# Minibinder recognition of a DUF2007 domain-containing protein

The target came from a DUF2007 domain-containing protein of Bacteroidota: MEKDWVCVFHSEQGFQAEIAREILENEEINCVVLNEHDSTFPSIGDLEIWVHQDFEVKATELLKDLIL

The starting design was a 93-residue minibinder: SPLEGLSPAEREQYLRDMKAARELFAIFRASLRRIREAVRKSPDTKVLNEIIAELKELKKEYESPILKDFVDQFIENNIIAHNVLVKKKLARQ

Modelled complex:
Amino acid sequence: MEKDWVCVFHSEQGFQAEIAREILENEEINCVVLNEHDSTFPSIGDLEIWVHQDFEVKATELLKDLIL
Amino acid sequence: SPLEGLSPAEREQYLRDMKAARELFAIFRASLRRIREAVRKSPDTKVLNEIIAELKELKKEYESPILKDFVDQFIENNIIAHNVLVKKKLARQ
């Protein structure tokens, strides 16, 4: 997953990661959410969104409104 | 461990809350998809308001402060998602 793909969003809150996914899908940008699907509350943890490097600039700009 | 130091009753309640939170989060994900689909058709708030009303009714089904707070956060985050998606739709016009 790491080669040619870059992390464009990181959140400790699953809410924000899910919103980020919907924003990217709305623009037809393929993304991968890296999340430990363990027995912990689903809104807790280090959630990362990765896109292909060709989309890094566009994805970063699209997600700037979620960066608090 | 999040179960460390909990009485049997507290452990049982924690496990029930965790199961409910997973189910609630699936509802949140579905609500975001509804928002995305609705905004693709129109920038109005009709579907958003329907989702908020549904979540307010859902919140009444819980006594747990933790679960009630999750539902409040679902409402807030659906509003954020709607506003961001509308802004992006209008920018493309």
């Amino acid at each position: 997953m790491e080669k040619d793909w870059v992390c464009v969003f990181h959140s400790e809150q699953g809410f924000q990661a899910e919103i980020a996914r919907e924003i990217l899908e709305n623009e037809e940008i393929n993304c991968v959410v890296l999340n430990e699907h363990d027995s912990t509350f689903p809104s807790i943890g280090d959630l990362e969104i990765w896109v292909h490097q060709d989309f890094e600039v566009k994805a970063t700009e699209l997600l700037k409104d979620l960066i608090l | 461990s999040p179960l460390e130091g909990l009485s049997p009753a507290e452990r049982e309640q924690y496990l029930r809350d965790m199961k409910a939170a997973r189910e609630l989060f699936a509802i949140f994900r579905a609500s975001l998809r509804r928002i995305r689909e609705a905004v693709r058709k129109s920038p109005d708030t009709k579907v958003l308001n329907e989702i908020i009303a549904e979540l307010k009714e859902l919140k009444k089904e819980y006594e747990s402060p933790i679960l009630k707070d999750f539902v409040d956060q679902f409402i807030e985050n659906n509003i954020i998602a709607h506003n961001v998606l509308v802004k992006k739709k209008l920018a493309r016009q």

The site centred on a hydrophobic strip of target helix formed by F15, I19 and I23, bordered by acidic E18, E22 and E25. At one end lay a target loop carrying F41 and P42, and at the other lay N26, E27, L62 and D65. Binder helix 1 ran from the loop along the acidic border, while helix 3 followed the strip.

All structures and outcomes described here were predicted by computation, not measured. Each candidate was made from the current lead and compared with it, beginning with the starting design.

## A21L, R33M and R36L

The A21L, R33M and R36L variant was predicted to lose much of its affinity. In binder helix 1, A21 had rested on target P42, R33 had grazed target E22, and R36 had formed salt bridges with target E22 and E25. Removing two positive charges beside an acidic surface was plausibly costly, but the candidate could not be placed reliably and no mutation could be singled out.

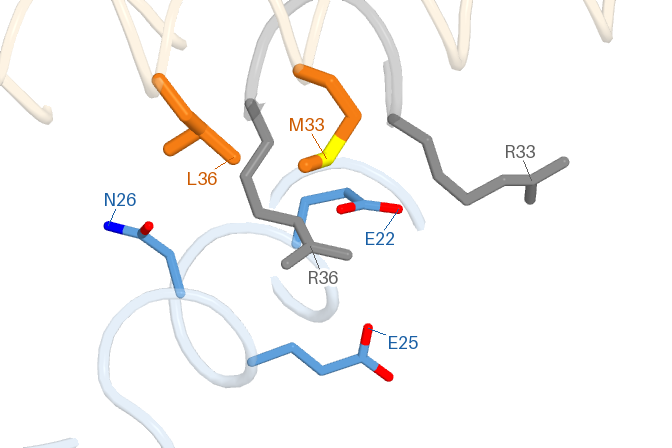
Binder R36L and R33M are shown with target E22, E25 and N26, with old side chains gray, new ones orange and target residues blue. Here and below, any dashes link polar atoms that lie close in one sampled model; some don't hold up in repeat predictions, and the text doesn't count them.

## A21L, F28V and A81Y

Modelled binding strength with A21L, F28V and A81Y seemed far lower than for the current lead. Binder A21, F28 and A81 had met target P42, F15 and I19, respectively. Enlarging the alanines may have crowded the interface while valine withdrew an aromatic contact, though no dependable complex emerged to distinguish these effects.

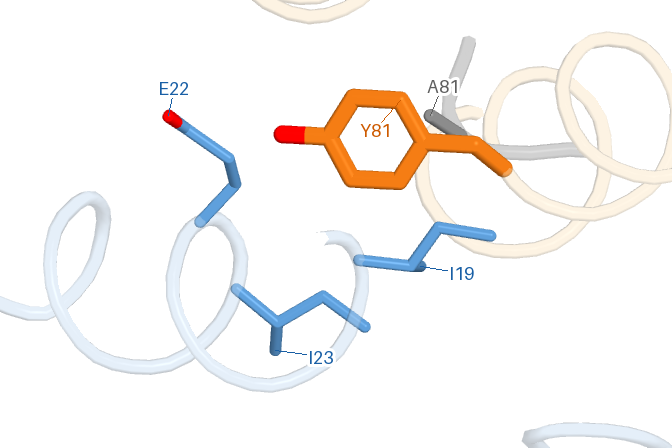
Binder A81Y is shown with target I19, E22 and I23.

## F25M

Against the current lead, F25M was predicted to make a better binder, and it was carried forward. In helix 1, binder F25 had touched target G14, F15, E18 and P42, whereas methionine kept only F15 and P42. Elsewhere, binder I66 gained contact with target F41, and binder R29 formed a salt bridge with target E18 while approaching the target's like-charged R21. A slimmer, flexible side chain may have let the surrounding surfaces settle together.

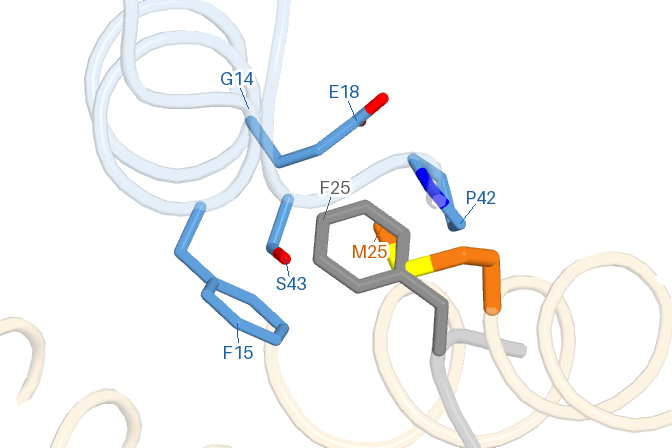
Binder F25M is shown with target G14, F15, E18, P42 and S43.

## R33K

If R33K went ahead, the current lead was expected to remain the better binder. Both arginine and lysine at this helix 1 position only brushed target E22, and the positive charge was preserved. The contacts did not explain the loss.

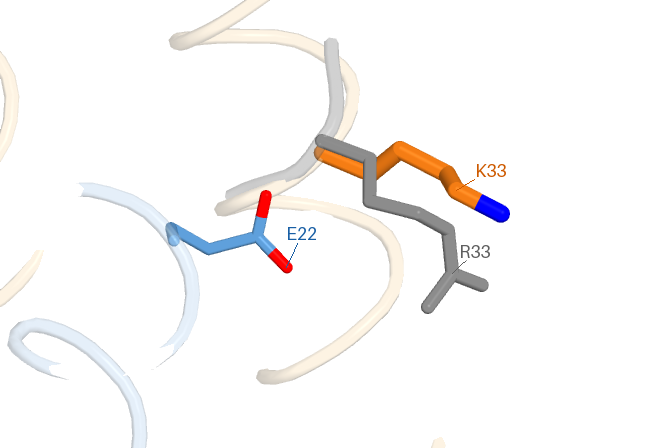
Binder R33K is shown with target E22.

## R33G

Introduced into the current lead, R33G produced a large loss in computed binding. No reliable complex was obtained, although binder R33 had made only marginal contact with target E22. Glycine may have destabilized helix 1, but the loss with lysine suggested that arginine also contributed something beyond charge and helix support.

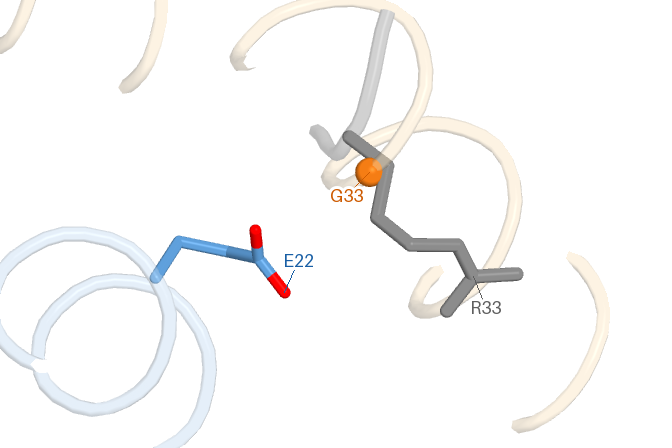
Binder R33G is shown with target E22.

## M18H, R33N and K87Y

The candidate bearing M18H, R33N and K87Y was expected to lose affinity sharply. Binder M18 had lain against target loop residues T40 and F41, and binder K87 had paired with target D65. Histidine brought polarity to the first position, tyrosine removed the charge from the second, and the sensitive binder R33 was replaced again. With the binding mode uncertain, any of these could have contributed.

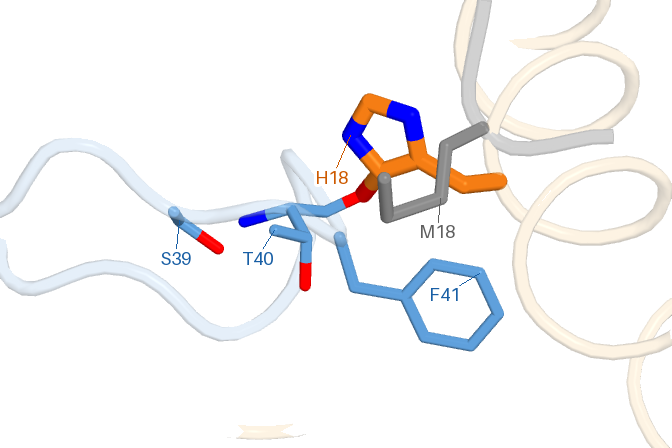
Binder M18H is shown with target S39, T40 and F41.

## M18L, R33H and N77L

With M18L, R33H and N77L, predicted binding strength fell far below that of the current lead. Binder N77 in helix 3 had touched target F15 and I19, and binder M18 the target loop. Leucine was chemically reasonable near these nonpolar groups, yet no trustworthy complex resulted. The accompanying loss of binder R33 made the leucines impossible to judge separately.

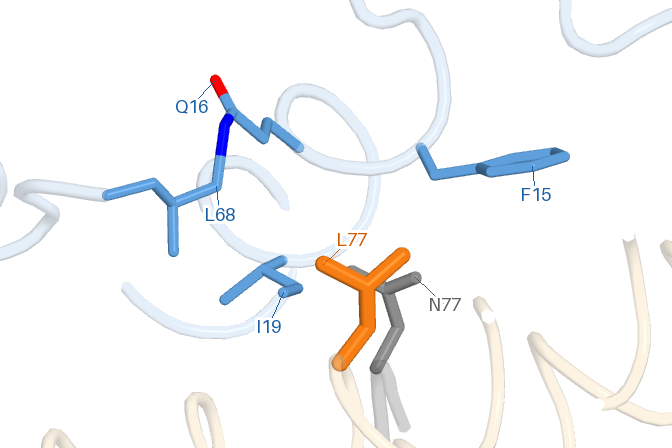
Binder N77L is shown with target F15, Q16, I19 and L68.

## V84Y

V84Y was predicted to leave binding about unchanged, so the current lead stood. Binder V84 in helix 3 had contacted target I23. Tyrosine kept that contact, reached target D65 and L66, and hydrogen-bonded to the target backbone at L62. However, binder K88 lost its own bond to that backbone and its contact with target I23, while binder K87 lost packing against target D65. The gains and losses apparently cancelled.

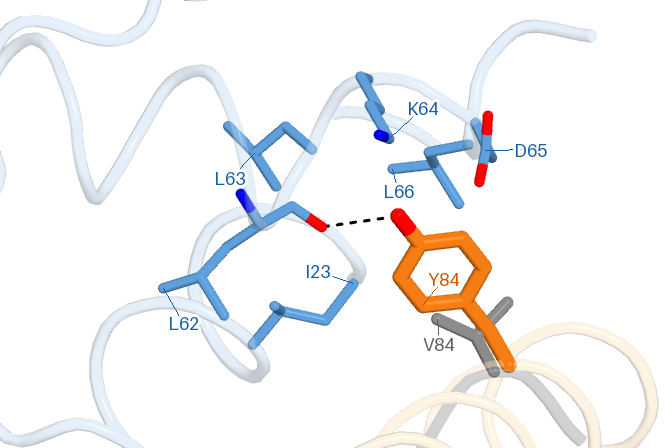
Binder V84Y is shown with target I23, L62, L63, K64, D65 and L66.

## M25R

Had M25R been adopted, the current lead would have been much the better binder, according to the prediction. Binder M25 had nestled against target F15 and P42. The arginine variant could not be positioned with confidence, perhaps because these nonpolar neighbours offered little compensation for stripping water from a charged group.

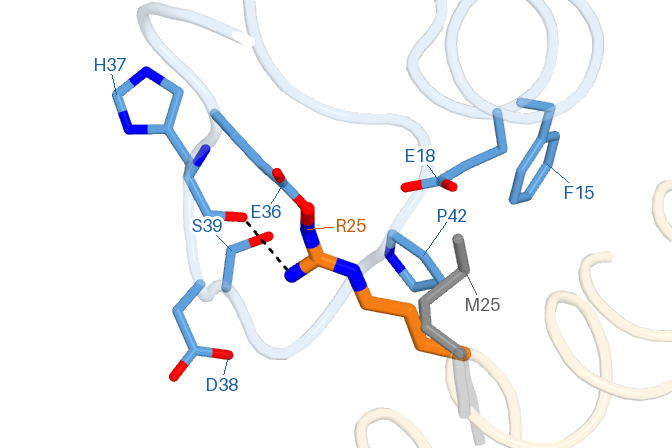
Binder M25R is shown with target residues including F15, E18, D38 and P42.

## F28I

Placed in the current lead, F28I caused a steep drop in modelled binding. The ring of binder F28, in helix 1, had leaned on target F15 and E18. Isoleucine preserved hydrophobicity but gave no credible complex, suggesting that the ring's reach or flat face mattered.

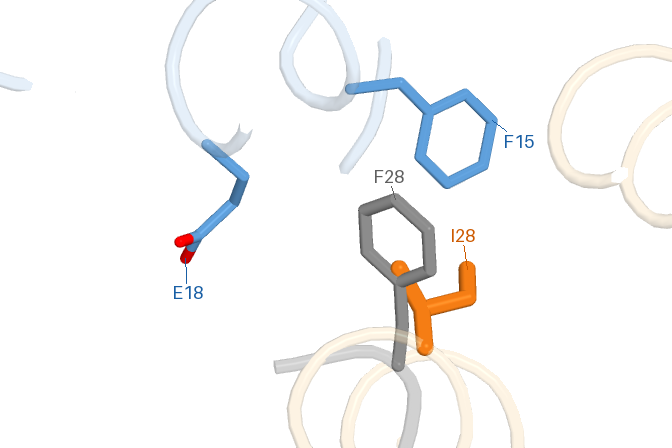
Binder F28I is shown with target F15 and E18.

## L32P

The L32P variant was computed to lose a great deal of affinity. Binder L32 had sat centrally against target E18, I19 and E22. Proline lacks the backbone hydrogen-bond donor that a helix needs, so it probably distorted helix 1 besides removing this packing. Its own contacts could not be established.

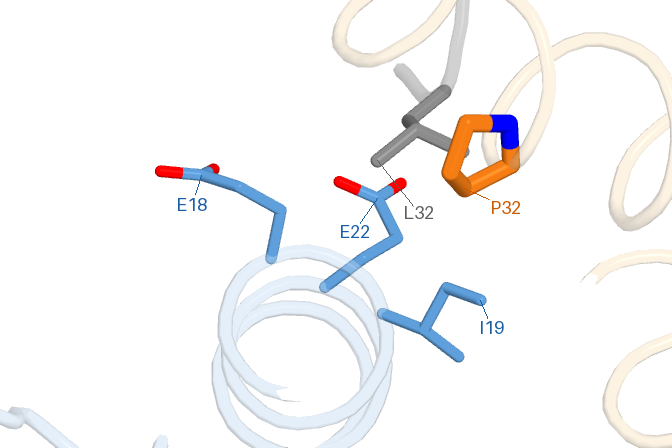
Binder L32P is shown with target E18, I19 and E22.

## R92N

Predicted binding strength for R92N seemed level with the current lead, which was retained. Binder R92, at the end of helix 3, had formed a salt bridge with target E27, which asparagine scarcely reached. This peripheral ion pair apparently contributed little, as is common where water competes for the charges.

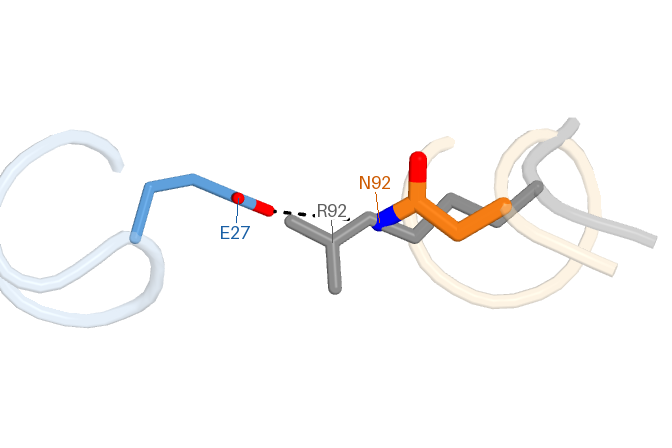
Binder R92N is shown with target E27.

## D17S, F28I and I80K

Together, D17S, F28I and I80K were predicted to leave a far poorer binder. Binder D17 had only skimmed target F41, while binder I80 had covered target I19, an unpromising partner for lysine. No reliable arrangement was found. Since F28I alone had already caused a large predicted loss, the result said little about the other mutations.

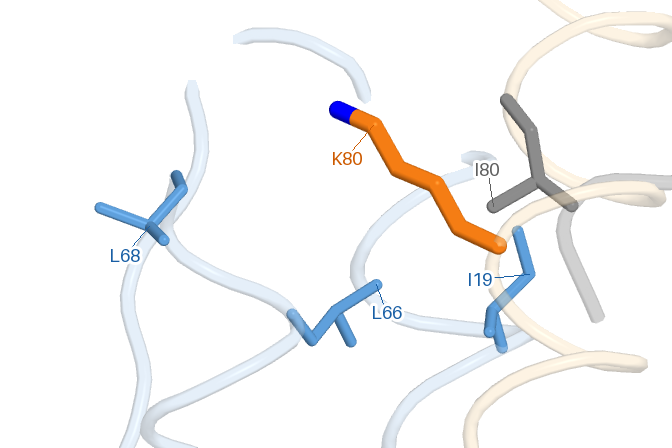
Binder I80K is shown with target I19, L66 and L68.

## F28V

If F28V went ahead, the current lead was expected to stay the better binder by a wide margin. Valine is shorter still than isoleucine, and it likewise yielded no convincing complex. Neither branched side chain seemed able to replace the binder's aromatic ring against target F15 and E18.

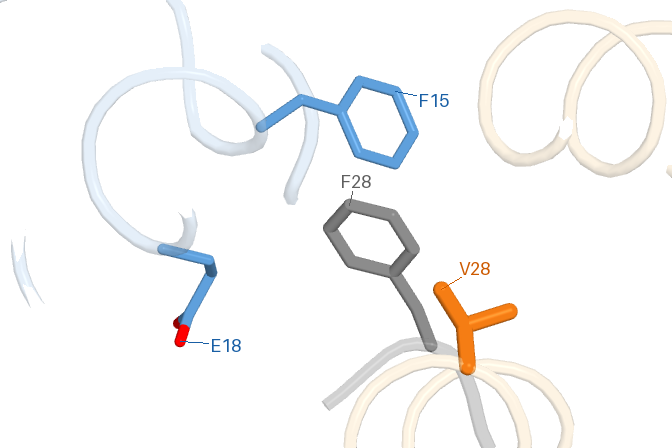
Binder F28V, laid onto the earlier design's pose, is shown with target F15 and E18.

## N77S, V84I and K88L

Introduced together, N77S, V84I and K88L produced a gain in predicted binding, and all three joined F25M in the current lead. Along binder helix 3, S77 kept contact with target I19 but not F15, while binder I84 extended beyond target I23 to D65 and L66. Binder L88 still met target L62, but gave up lysine's backbone hydrogen bond there, its packing against target I23 and its salt bridge with target D65. Nonpolar packing may have outweighed the lost polar bonds, although no mutation was tested alone.

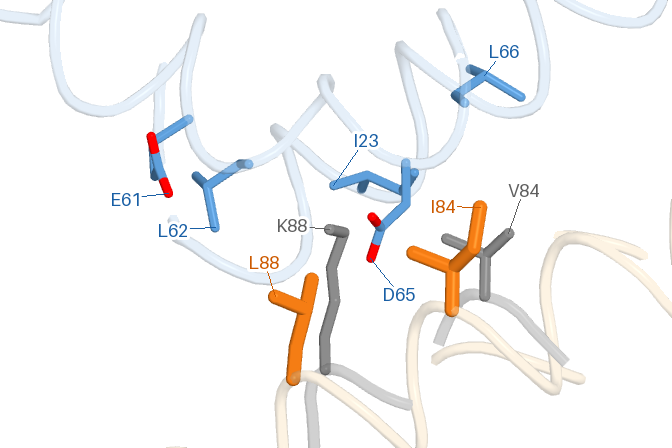
Binder K88L and V84I are shown with target I23, E61, L62, D65 and L66.

## R29H

The R29H variant was predicted to keep roughly the affinity of the current lead, and it was not adopted. Binder R29 had formed a salt bridge with target E18 while lying near the target's positive R21. Histidine hardly reached E18, so lost attraction may have been offset by relieved repulsion. Nearby, binder M25 gained contact with target E18 as binder L32 lost contact with target I19.

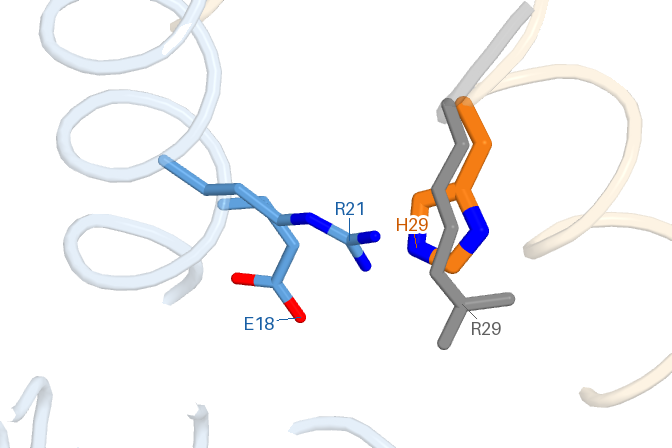
Binder R29H is shown with target E18 and R21.

## F74M

Computed binding strength for F74M seemed higher than for the current lead, and the mutation was kept. Methionine in binder helix 3 lay against target F15, as phenylalanine had, and binder S77 now touched that ring too. The more pliable side chain may have allowed a closer fit around it.

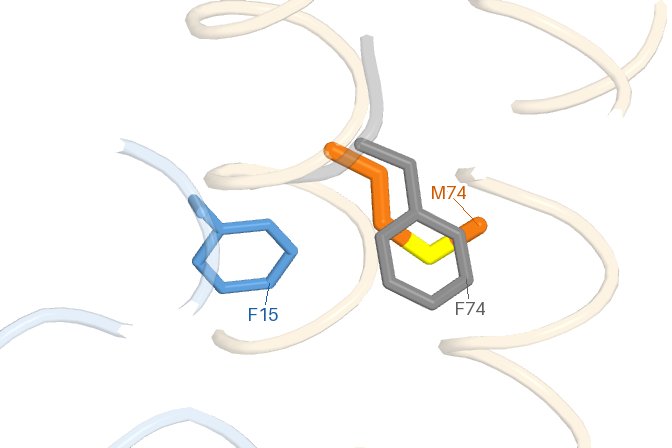
Binder F74M is shown with target F15.

## The resulting design

The best design overall carried F25M, F74M, N77S, V84I and K88L: SPLEGLSPAEREQYLRDMKAARELMAIFRASLRRIREAVRKSPDTKVLNEIIAELKELKKEYESPILKDFVDQMIESNIIAHNILVKLKLARQ

It was predicted to bind far better than the starting design, and its interface was modelled with confidence.

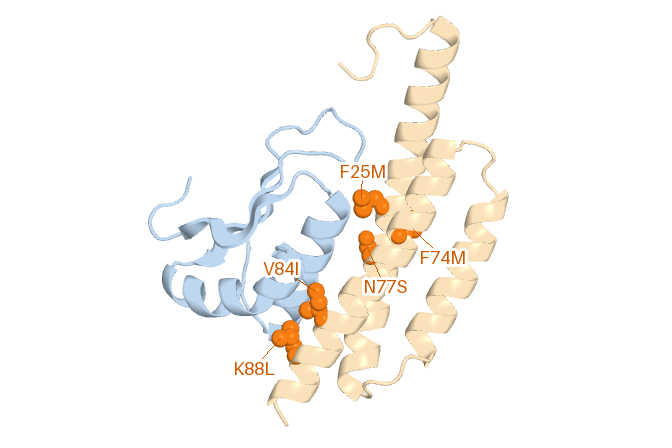
The final complex is shown with the target pale blue, the binder pale orange and side chains that differ from the start as orange spheres.

## What this target wanted from a binder

The predictions favored a closely fitted, largely nonpolar surface around target F15. Binder position 28 did best with phenylalanine, whereas positions 25 and 74 preferred methionine to it, so the value of a ring depended on its placement. Binder Y14, M18, A21, I66 and F70 covered the target loop, while binder L32, I80 and A81 surrounded target I19. Further along helix 3, the binder's S77, I84 and L88 were favored as a set.

Facing the acidic border, the best design retained binder R36, with its salt bridges to target E22 and E25, although that residue was never changed alone. Arginine was also preferred at binder position 33 despite its scant contact. The salt bridges from binder positions 29 and 92 appeared dispensable.

The predictions argued against arginine at binder position 25, isoleucine or valine at 28, proline at 32, and lysine or glycine at 33. They also gave no reward for tyrosine at 84, whose new contacts came at the expense of its neighbours.